Minibinder design against a CN hydrolase domain-containing protein

The binder covers a surface formed by a helix, the loop that follows it and a neighboring strand, with a nearby helical segment at one edge. Hydrophobic side chains lie among acidic and neutral polar ones. This surface belongs to a CN hydrolase domain-containing protein from Candidatus Bathyarchaeota archaeon, and the sequence used may be a single domain of it. The binder, an 82-residue helical miniprotein, meets it with its first two helices. All structures and outcomes here come from computational prediction, and none is a laboratory measurement.

Target sequence: MGVGFITYAAMTPEFQVMSRPERAAAMERLKGQAAEHDVHMLMWGHPYGVNENLIIVYESGKGVENYNNMVLDDQNVYVDSRTTVAVLEY

Starting binder sequence: DEERRRRRAREVLRMNIELAVYIYEREAPEDEERAREAFDELREIIRNFVKKSDDPELEELLDEFEEAVAENGIDLRLFLAQ

This is the structural model for those sequences.
Amino acid sequence: MGVGFITYAAMTPEFQVMSRPERAAAMERLKGQAAEHDVHMLMWGHPYGVNENLIIVYESGKGVENYNNMVLDDQNVYVDSRTTVAVLEY
Amino acid sequence: DEERRRRRAREVLRMNIELAVYIYEREAPEDEERAREAFDELREIIRNFVKKSDDPELEELLDEFEEAVAENGIDLRLFLAQ
């Protein structure tokens, strides 16, 4: 089963004050952490028109449990997230 | 930090519960028995997640969820409204 996770989140104050290159490096580290759980970050960005200021799109072929395990990892990019599960078409 | 992790974990718990209800509602018209099995599989995933979280607040929420299921079956509208 291919499972997509669309996460809207609030950036931590520490992440918000980073320069663009620093944010890109932090997101590559987060992507690497996710990949250890077989969860693959496809893209991320800064949405408008909603309360959250970060969006991350993840995909796992192994299902929601891998995503759940990944969430328990320590990280300092975002807090206050909401995630929708979807089948991704691309 | 631990408080930020716990907040993320609580949101993920809610997402898992909503997913379990959604999958049941989508599949039950075609095959209610299979839909119930899928719901129960997600309940086990939820239990494992709460155990791994090591968070007493999540354990309380899981207890409330399990009580709601026992009382109401898969109609969890009041539980999810929290």

Every mutation is in the binder. Each trial is made from, and compared with, the best design so far, called the parent sequence.

Trial 1. Tyrosine goes in place of Ala9, which grazes target Val71 and Leu72, and histidine in place of Ile45, which rests on target Val64 and Glu65. The pair is computed to be unfavorable and is dropped. Tyr9 settles against Val71 and Leu72, but His45 loses Val64, and binder Arg4 and Arg8 each lose a hydrogen bond. The ring may crowd the first helix, or histidine may suit the valine poorly.

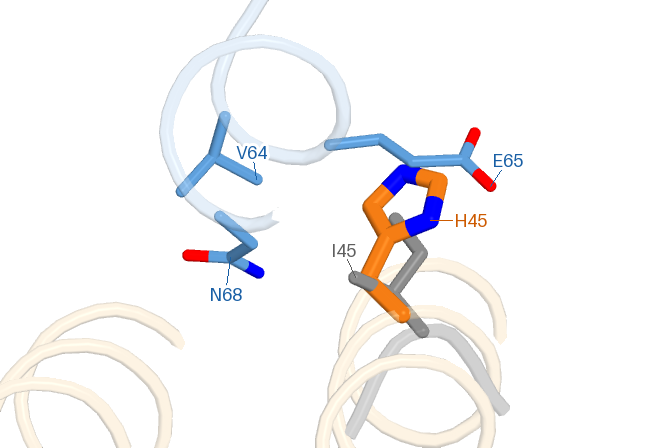
Histidine in place of Ile45 beside target Val64, Glu65 and Asn68, with the old side chain gray, the new one orange and target residues blue. Here and below, any dashes link polar atoms that lie close in one sampled model; the text follows the consensus of the predictions, so the two can differ.

Trial 2. Serine comes in place of Tyr22, alanine in place of Leu42 and arginine in place of Asn48. Tyr22 has no stable target contact, while Leu42 and Asn48 only brush target Val64 and Glu65, respectively. This set is computed to be favorable and becomes the parent sequence. Arg48 forms a salt bridge with Glu65, binder Met15 gains target Phe5, and Ser22 and Ala42 stay clear of the target. The charge pair is a plausible cause, though it is not tested alone.

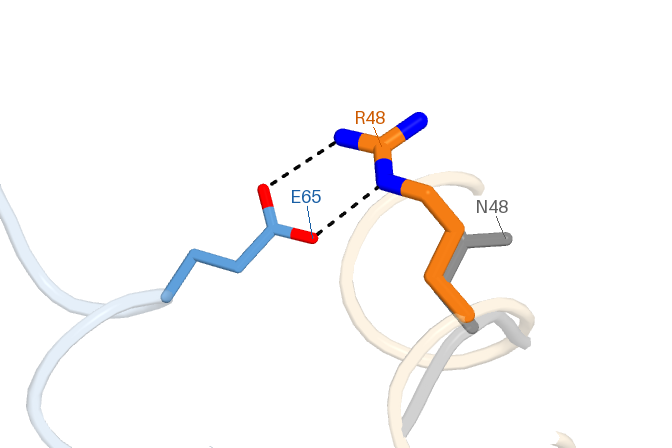
Arginine in place of Asn48, with target Glu65.

Trial 3. Arginine is put in place of Ala9, at the fringe of target Val71 and Leu72, and leucine in place of Val12, which lies on target Asn68 and Val71. The computed effect is neutral, so the parent sequence stays. Arg9 rests on Leu72, and Leu12 adds target Tyr67. Binder Arg5 and Arg8 pair with target Asp74 but give up other contacts, so gains and losses may cancel.

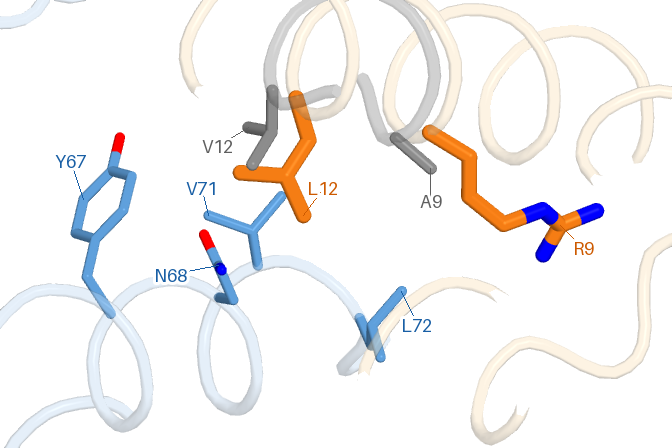
Leucine in place of Val12 and arginine in place of Ala9, with target Tyr67, Asn68, Val71 and Leu72.

Trial 4. This trial has glutamine in place of Arg4 and tyrosine in place of Phe49. Arg4 lies against target Thr12 and Val79, forms a salt bridge with Glu14 and hydrogen-bonds to Asn76; Phe49 covers target Asn68 and Leu72. The result is computed to be unfavorable, and neither is kept. Gln4 retains only Val79, while Tyr49 preserves both contacts. Losing the charge pair could matter, as could placing a hydroxyl near leucine.

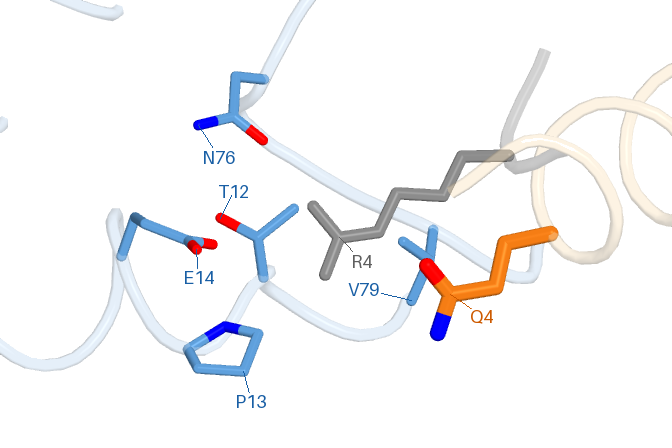
Glutamine in place of Arg4, with target Thr12, Glu14, Asn76 and Val79.

Trial 5. Glutamate goes in place of Arg4, the partner of target Glu14; valine in place of Leu19, which touches target Val64 and Val85; and aspartate in place of Ser53, which skims target Leu72. Together they are computed to be unfavorable and are discarded. Glu4 loses the salt bridge and, despite a backbone hydrogen bond to target Asp80, sits near that residue's negative charge. Val19 loses Val64, and Asp53 finds no partner. Repulsion and reduced packing may both contribute.

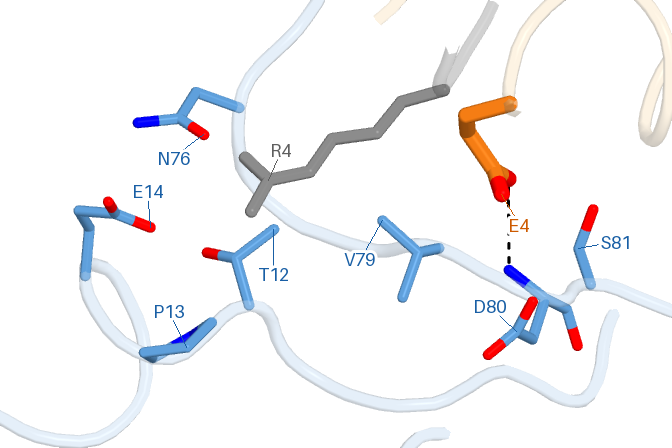
Glutamate in place of Arg4, with target Glu14, Asn76, Val79 and Asp80.

Trial 6. The second helix takes lysine in place of Ile45, serine in place of Arg48 and tyrosine in place of Ser53. The old residues respectively lie on target Val64 and Glu65, pair with Glu65, and graze Leu72. The combination is computed to be strongly unfavorable, leaving the parent sequence unchanged. Tyr53 reaches Leu72, but neither Lys45 nor Ser48 holds a stable contact. A nearby positive charge apparently cannot make up for the lost packing and salt bridge.

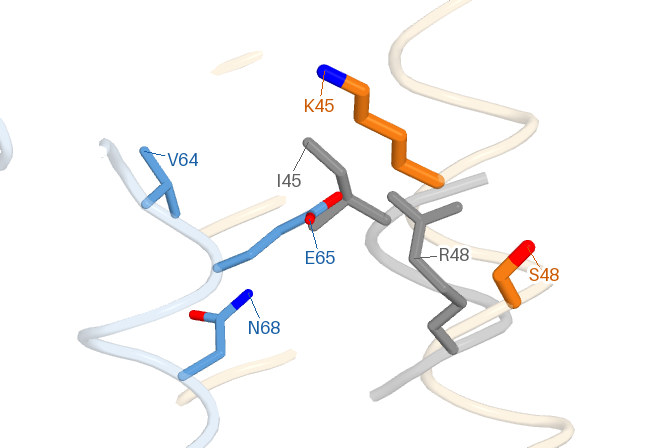
Lysine in place of Ile45 and serine in place of Arg48, with target Val64, Glu65 and Asn68.

Trial 7. Lysine is tried in place of Asn16, which hydrogen-bonds to target Asn68, and tryptophan in place of Phe49, which covers Asn68 and Leu72. These mutations are computed to be strongly unfavorable and are dropped. The prediction no longer places the binder reliably, so new contacts cannot be read. Two larger side chains around Asn68 may simply not fit.

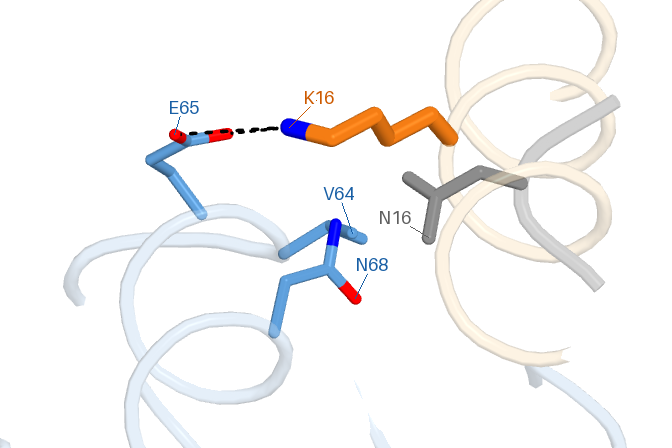
Lysine in place of Asn16, with target Val64, Glu65 and Asn68.

Trial 8. The mutations are leucine in place of Glu11, now only brushing target Ser81; valine in place of Leu19, on target Val64 and Val85; and tryptophan in place of Arg48, the partner of target Glu65. The trio is computed to be unfavorable and is set aside. Leu11 lies against target Asp80 and Ser81, Val19 keeps only Val85, and Trp48 has no lasting contact. Hydrophobic bulk on polar residues seems a poor trade for the salt bridge.

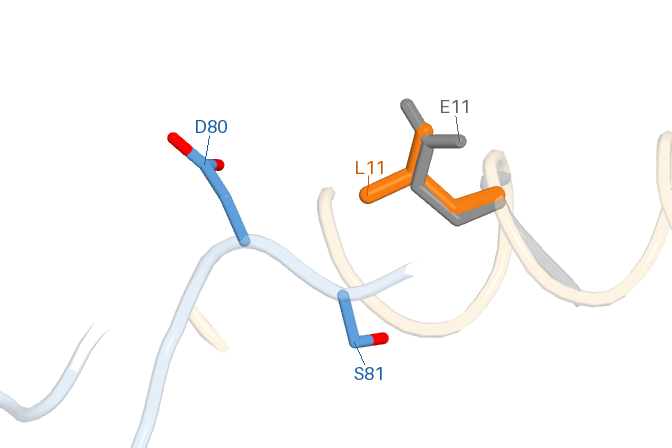
Leucine in place of Glu11, with target Asp80 and Ser81.

Trial 9. Threonine comes in place of Asp1, which grazes target Asp74, with tyrosine in place of Arg7 and methionine in place of Arg48. The arginines form salt bridges with target Asp80 and Glu65, respectively. The outcome is computed to be strongly unfavorable, and the parent sequence stands. The backbone of Thr1 hydrogen-bonds to Asp74, but Tyr7 only skims target Val79 and Met48 makes no stable contact. Removing both charge pairs probably explains the drop.

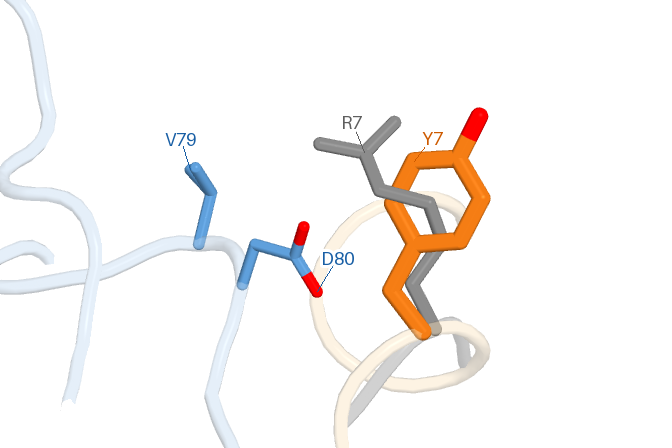
Tyrosine in place of Arg7, with target Val79 and Asp80.

Trial 10. Aspartate goes in place of Glu11, in slight contact with target Ser81, and phenylalanine in place of Leu19, on target Val64 and Val85. This pair is computed to be favorable and joins the parent sequence. Asp11 lies against Ser81 and hydrogen-bonds to its backbone, despite the like charge of target Asp80 nearby. Phe19 rests on Val85, and binder Arg8 gains target Val79 and the backbone of Tyr78. The first helix may sit better along the strand, though neither mutation can be credited alone.

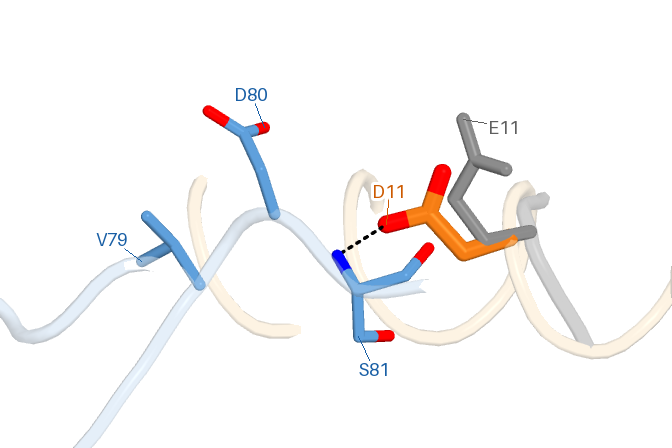
Aspartate in place of Glu11, with target Val79, Asp80 and Ser81.

Trial 11. This variant carries glutamine in place of Arg4, the partner of target Glu14; leucine in place of Ala9, which grazes target Leu72; and alanine in place of Met15, which spans target Phe5, Tyr67, Thr83 and Val85. The net effect is computed to be neutral, and nothing is adopted. Gln4 keeps only Val79 and Ala15 only Thr83, while Leu9 rests on Leu72 and binder Asp11 gains target Arg82 and the Thr83 backbone. These gains may compensate, but the contacts do not readily explain such tolerance.

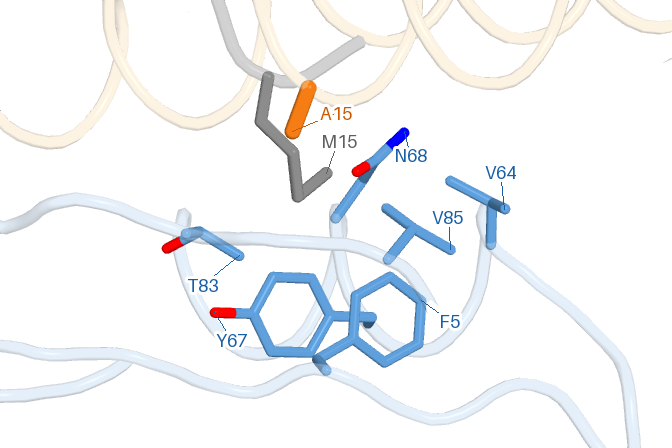
Alanine in place of Met15, with target Phe5, Tyr67, Thr83 and Val85.

Trial 12. Leucine is put in place of Arg48, paired with target Glu65, and threonine in place of Lys52, which lies on target Leu72. The change is computed to be unfavorable and is not retained. Thr52 still touches Leu72, whereas Leu48 loses hold of the target, making the missing salt bridge the likelier cause.

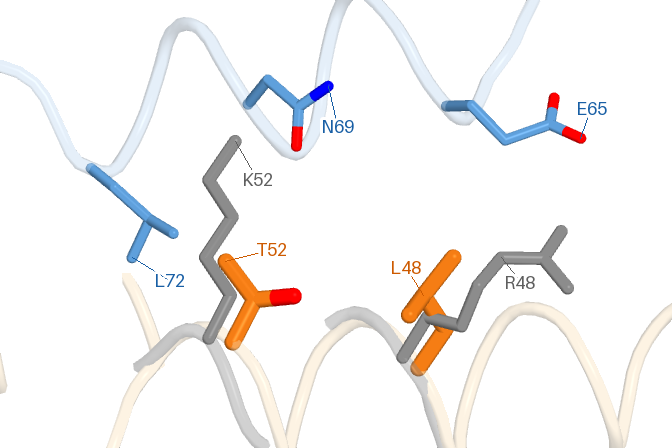
Threonine in place of Lys52 and leucine in place of Arg48, with target Glu65, Asn69 and Leu72.

Trial 13. Leucine goes in place of Asn16, hydrogen-bonded to target Asn68, and asparagine in place of Arg48, paired with target Glu65. Both are dropped, as the variant is computed to be strongly unfavorable. Leu16 touches Asn68 but cannot hydrogen-bond to its amide, Asn48 only brushes Glu65, and binder Arg8 loses target Val79 and the Tyr78 backbone. The lost polar pairings probably add up.

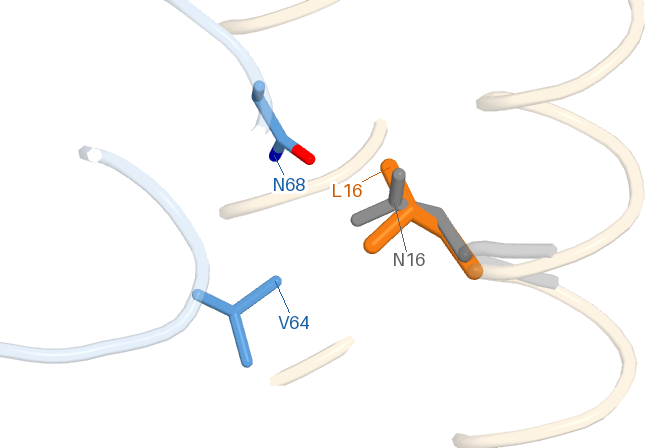
Leucine in place of Asn16, with target Val64 and Asn68.

Trial 14. Glutamate comes in place of Asp11, which bonds to the backbone of target Ser81, alongside leucine in place of Asn16, the partner of target Asn68. This pair is computed to be strongly unfavorable and is discarded. Glu11 keeps the backbone bond and adds one to the serine side chain. Leu16 again lacks its hydrogen bond, and binder Arg8 loses the same contacts as in trial 13. The shared leucine is the main suspect, perhaps because it leaves the Asn68 amide covered and unpaired.

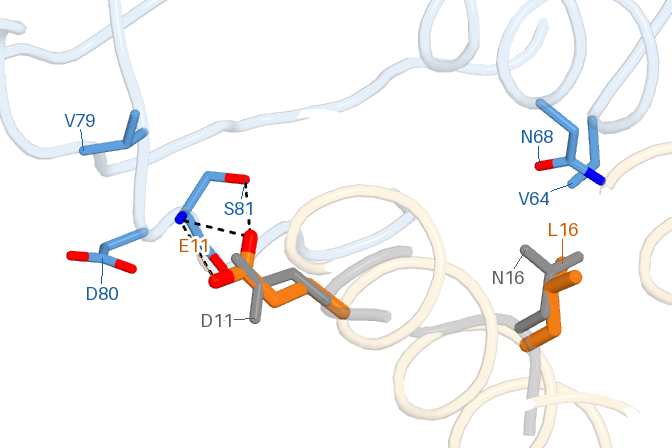
Glutamate in place of Asp11 and leucine in place of Asn16, with target Asn68, Asp80 and Ser81.

Trial 15. Alanine is tried in place of Glu44 and arginine in place of Glu67, neither of which has a stable target contact. The mutations are computed to be neutral, and the parent sequence stays. The new residues also lie outside the interface, suggesting that extra positive charge does little without a partner.

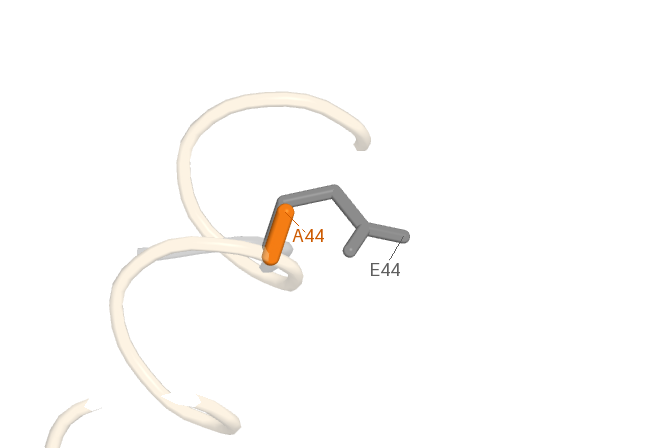
Alanine in place of Glu44, with no target residue close enough to draw.

Trial 16. Phenylalanine goes in place of Arg8, which hydrogen-bonds to the backbone of target Asp73, Gln75 and Tyr78 and touches Val79. Leucine goes in place of Met15, on target Phe5, Tyr67, Thr83 and Val85. The result is computed to be strongly unfavorable, so neither carries forward. Leu15 keeps those contacts and adds Thr84. Phe8 lies on Tyr78, Val79 and Asp80 without hydrogen bonds, and binder Arg4 loses target Glu14. The loop probably needs donors that a phenyl ring cannot supply.

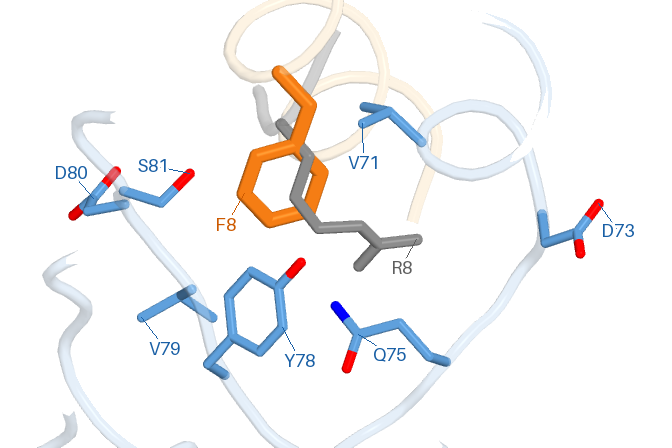
Phenylalanine in place of Arg8, with target Asp73, Gln75, Tyr78, Val79 and Asp80.

Trial 17. Asparagine comes in place of Asp11, which bonds to target Ser81 near Asp80, and glutamine in place of Ala42, which has no stable contact. The pair is computed to be neutral and is not adopted. Asn11 keeps the backbone bond without the like charge, Gln42 stays clear, and binder Arg8 loses its bond to target Tyr78. A negative charge at position 11 appears dispensable.

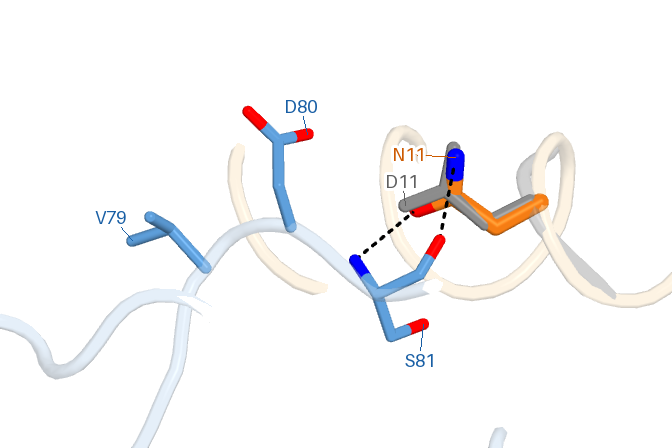
Asparagine in place of Asp11, with target Val79, Asp80 and Ser81.

Trial 18. Histidine goes in place of Arg4, which engages target Thr12, Glu14, Asn76 and Val79, and leucine in place of Arg8, which bonds to the target loop's backbone. The variant is computed to be unfavorable and is dropped. His4 keeps only Val79, while Leu8 lies along target Tyr78 through Ser81. Packing again seems unable to replace arginine's polar contacts.

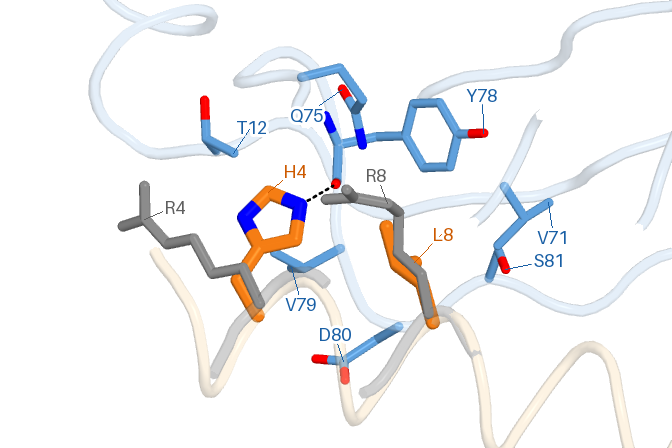
Leucine in place of Arg8 and histidine in place of Arg4, with target Thr12, Gln75, Tyr78, Val79 and Ser81.

The best design is the parent sequence established in trial 10, carrying Asp11, Phe19, Ser22, Ala42 and Arg48. It is computed to be far more favorable than the start, with a confidently predicted interface.

Final binder sequence: DEERRRRRARDVLRMNIEFAVSIYEREAPEDEERAREAFDEAREIIRRFVKKSDDPELEELLDEFEEAVAENGIDLRLFLAQ

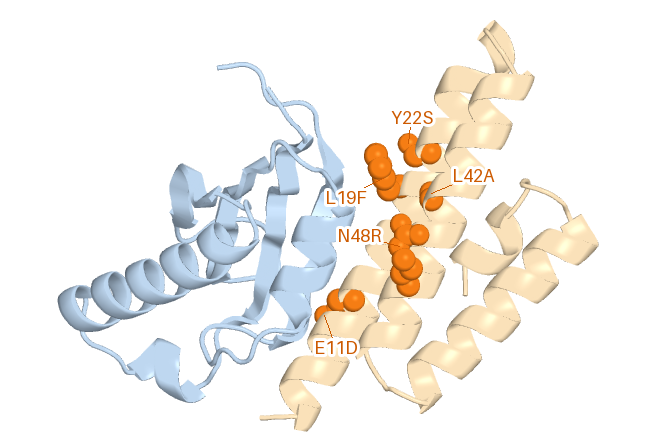
The final complex, with the target pale blue, the binder pale orange and side chains that differ from the start as orange spheres.

The predictions favor a binder that pairs with this target's polar groups, although every trial combines mutations and individual roles remain inferences. The best-supported choices are arginine at binder position 48 opposite target Glu65, asparagine at 16 opposite Asn68, and arginine at 8 against the backbone of Asp73, Gln75 and Tyr78. Every variant replacing one of these is computed to be unfavorable. Arginine at 7 opposite Asp80 has thinner support, and arginine at 4 opposite Glu14 is worth keeping, though one variant loses it without net cost. Position 11 suits a short polar side chain, aspartate or asparagine, that reaches the Ser81 backbone.

Between these contacts, the predictions favor hydrophobic packing: binder Val12 on target Val71, Phe19 on Val85, Ile45 beside Glu65, and Phe49 on Asn68 and Leu72. Binder Met15 covers target Phe5, Tyr67, Thr83 and Val85, but positions 12 and 15 both show some tolerance. The changes to avoid are hydrophobic substitutes for the hydrogen-bonding and salt-bridging residues, an acid at position 4, histidine or lysine at 45, and simultaneous enlargement of positions 16 and 49 around target Asn68.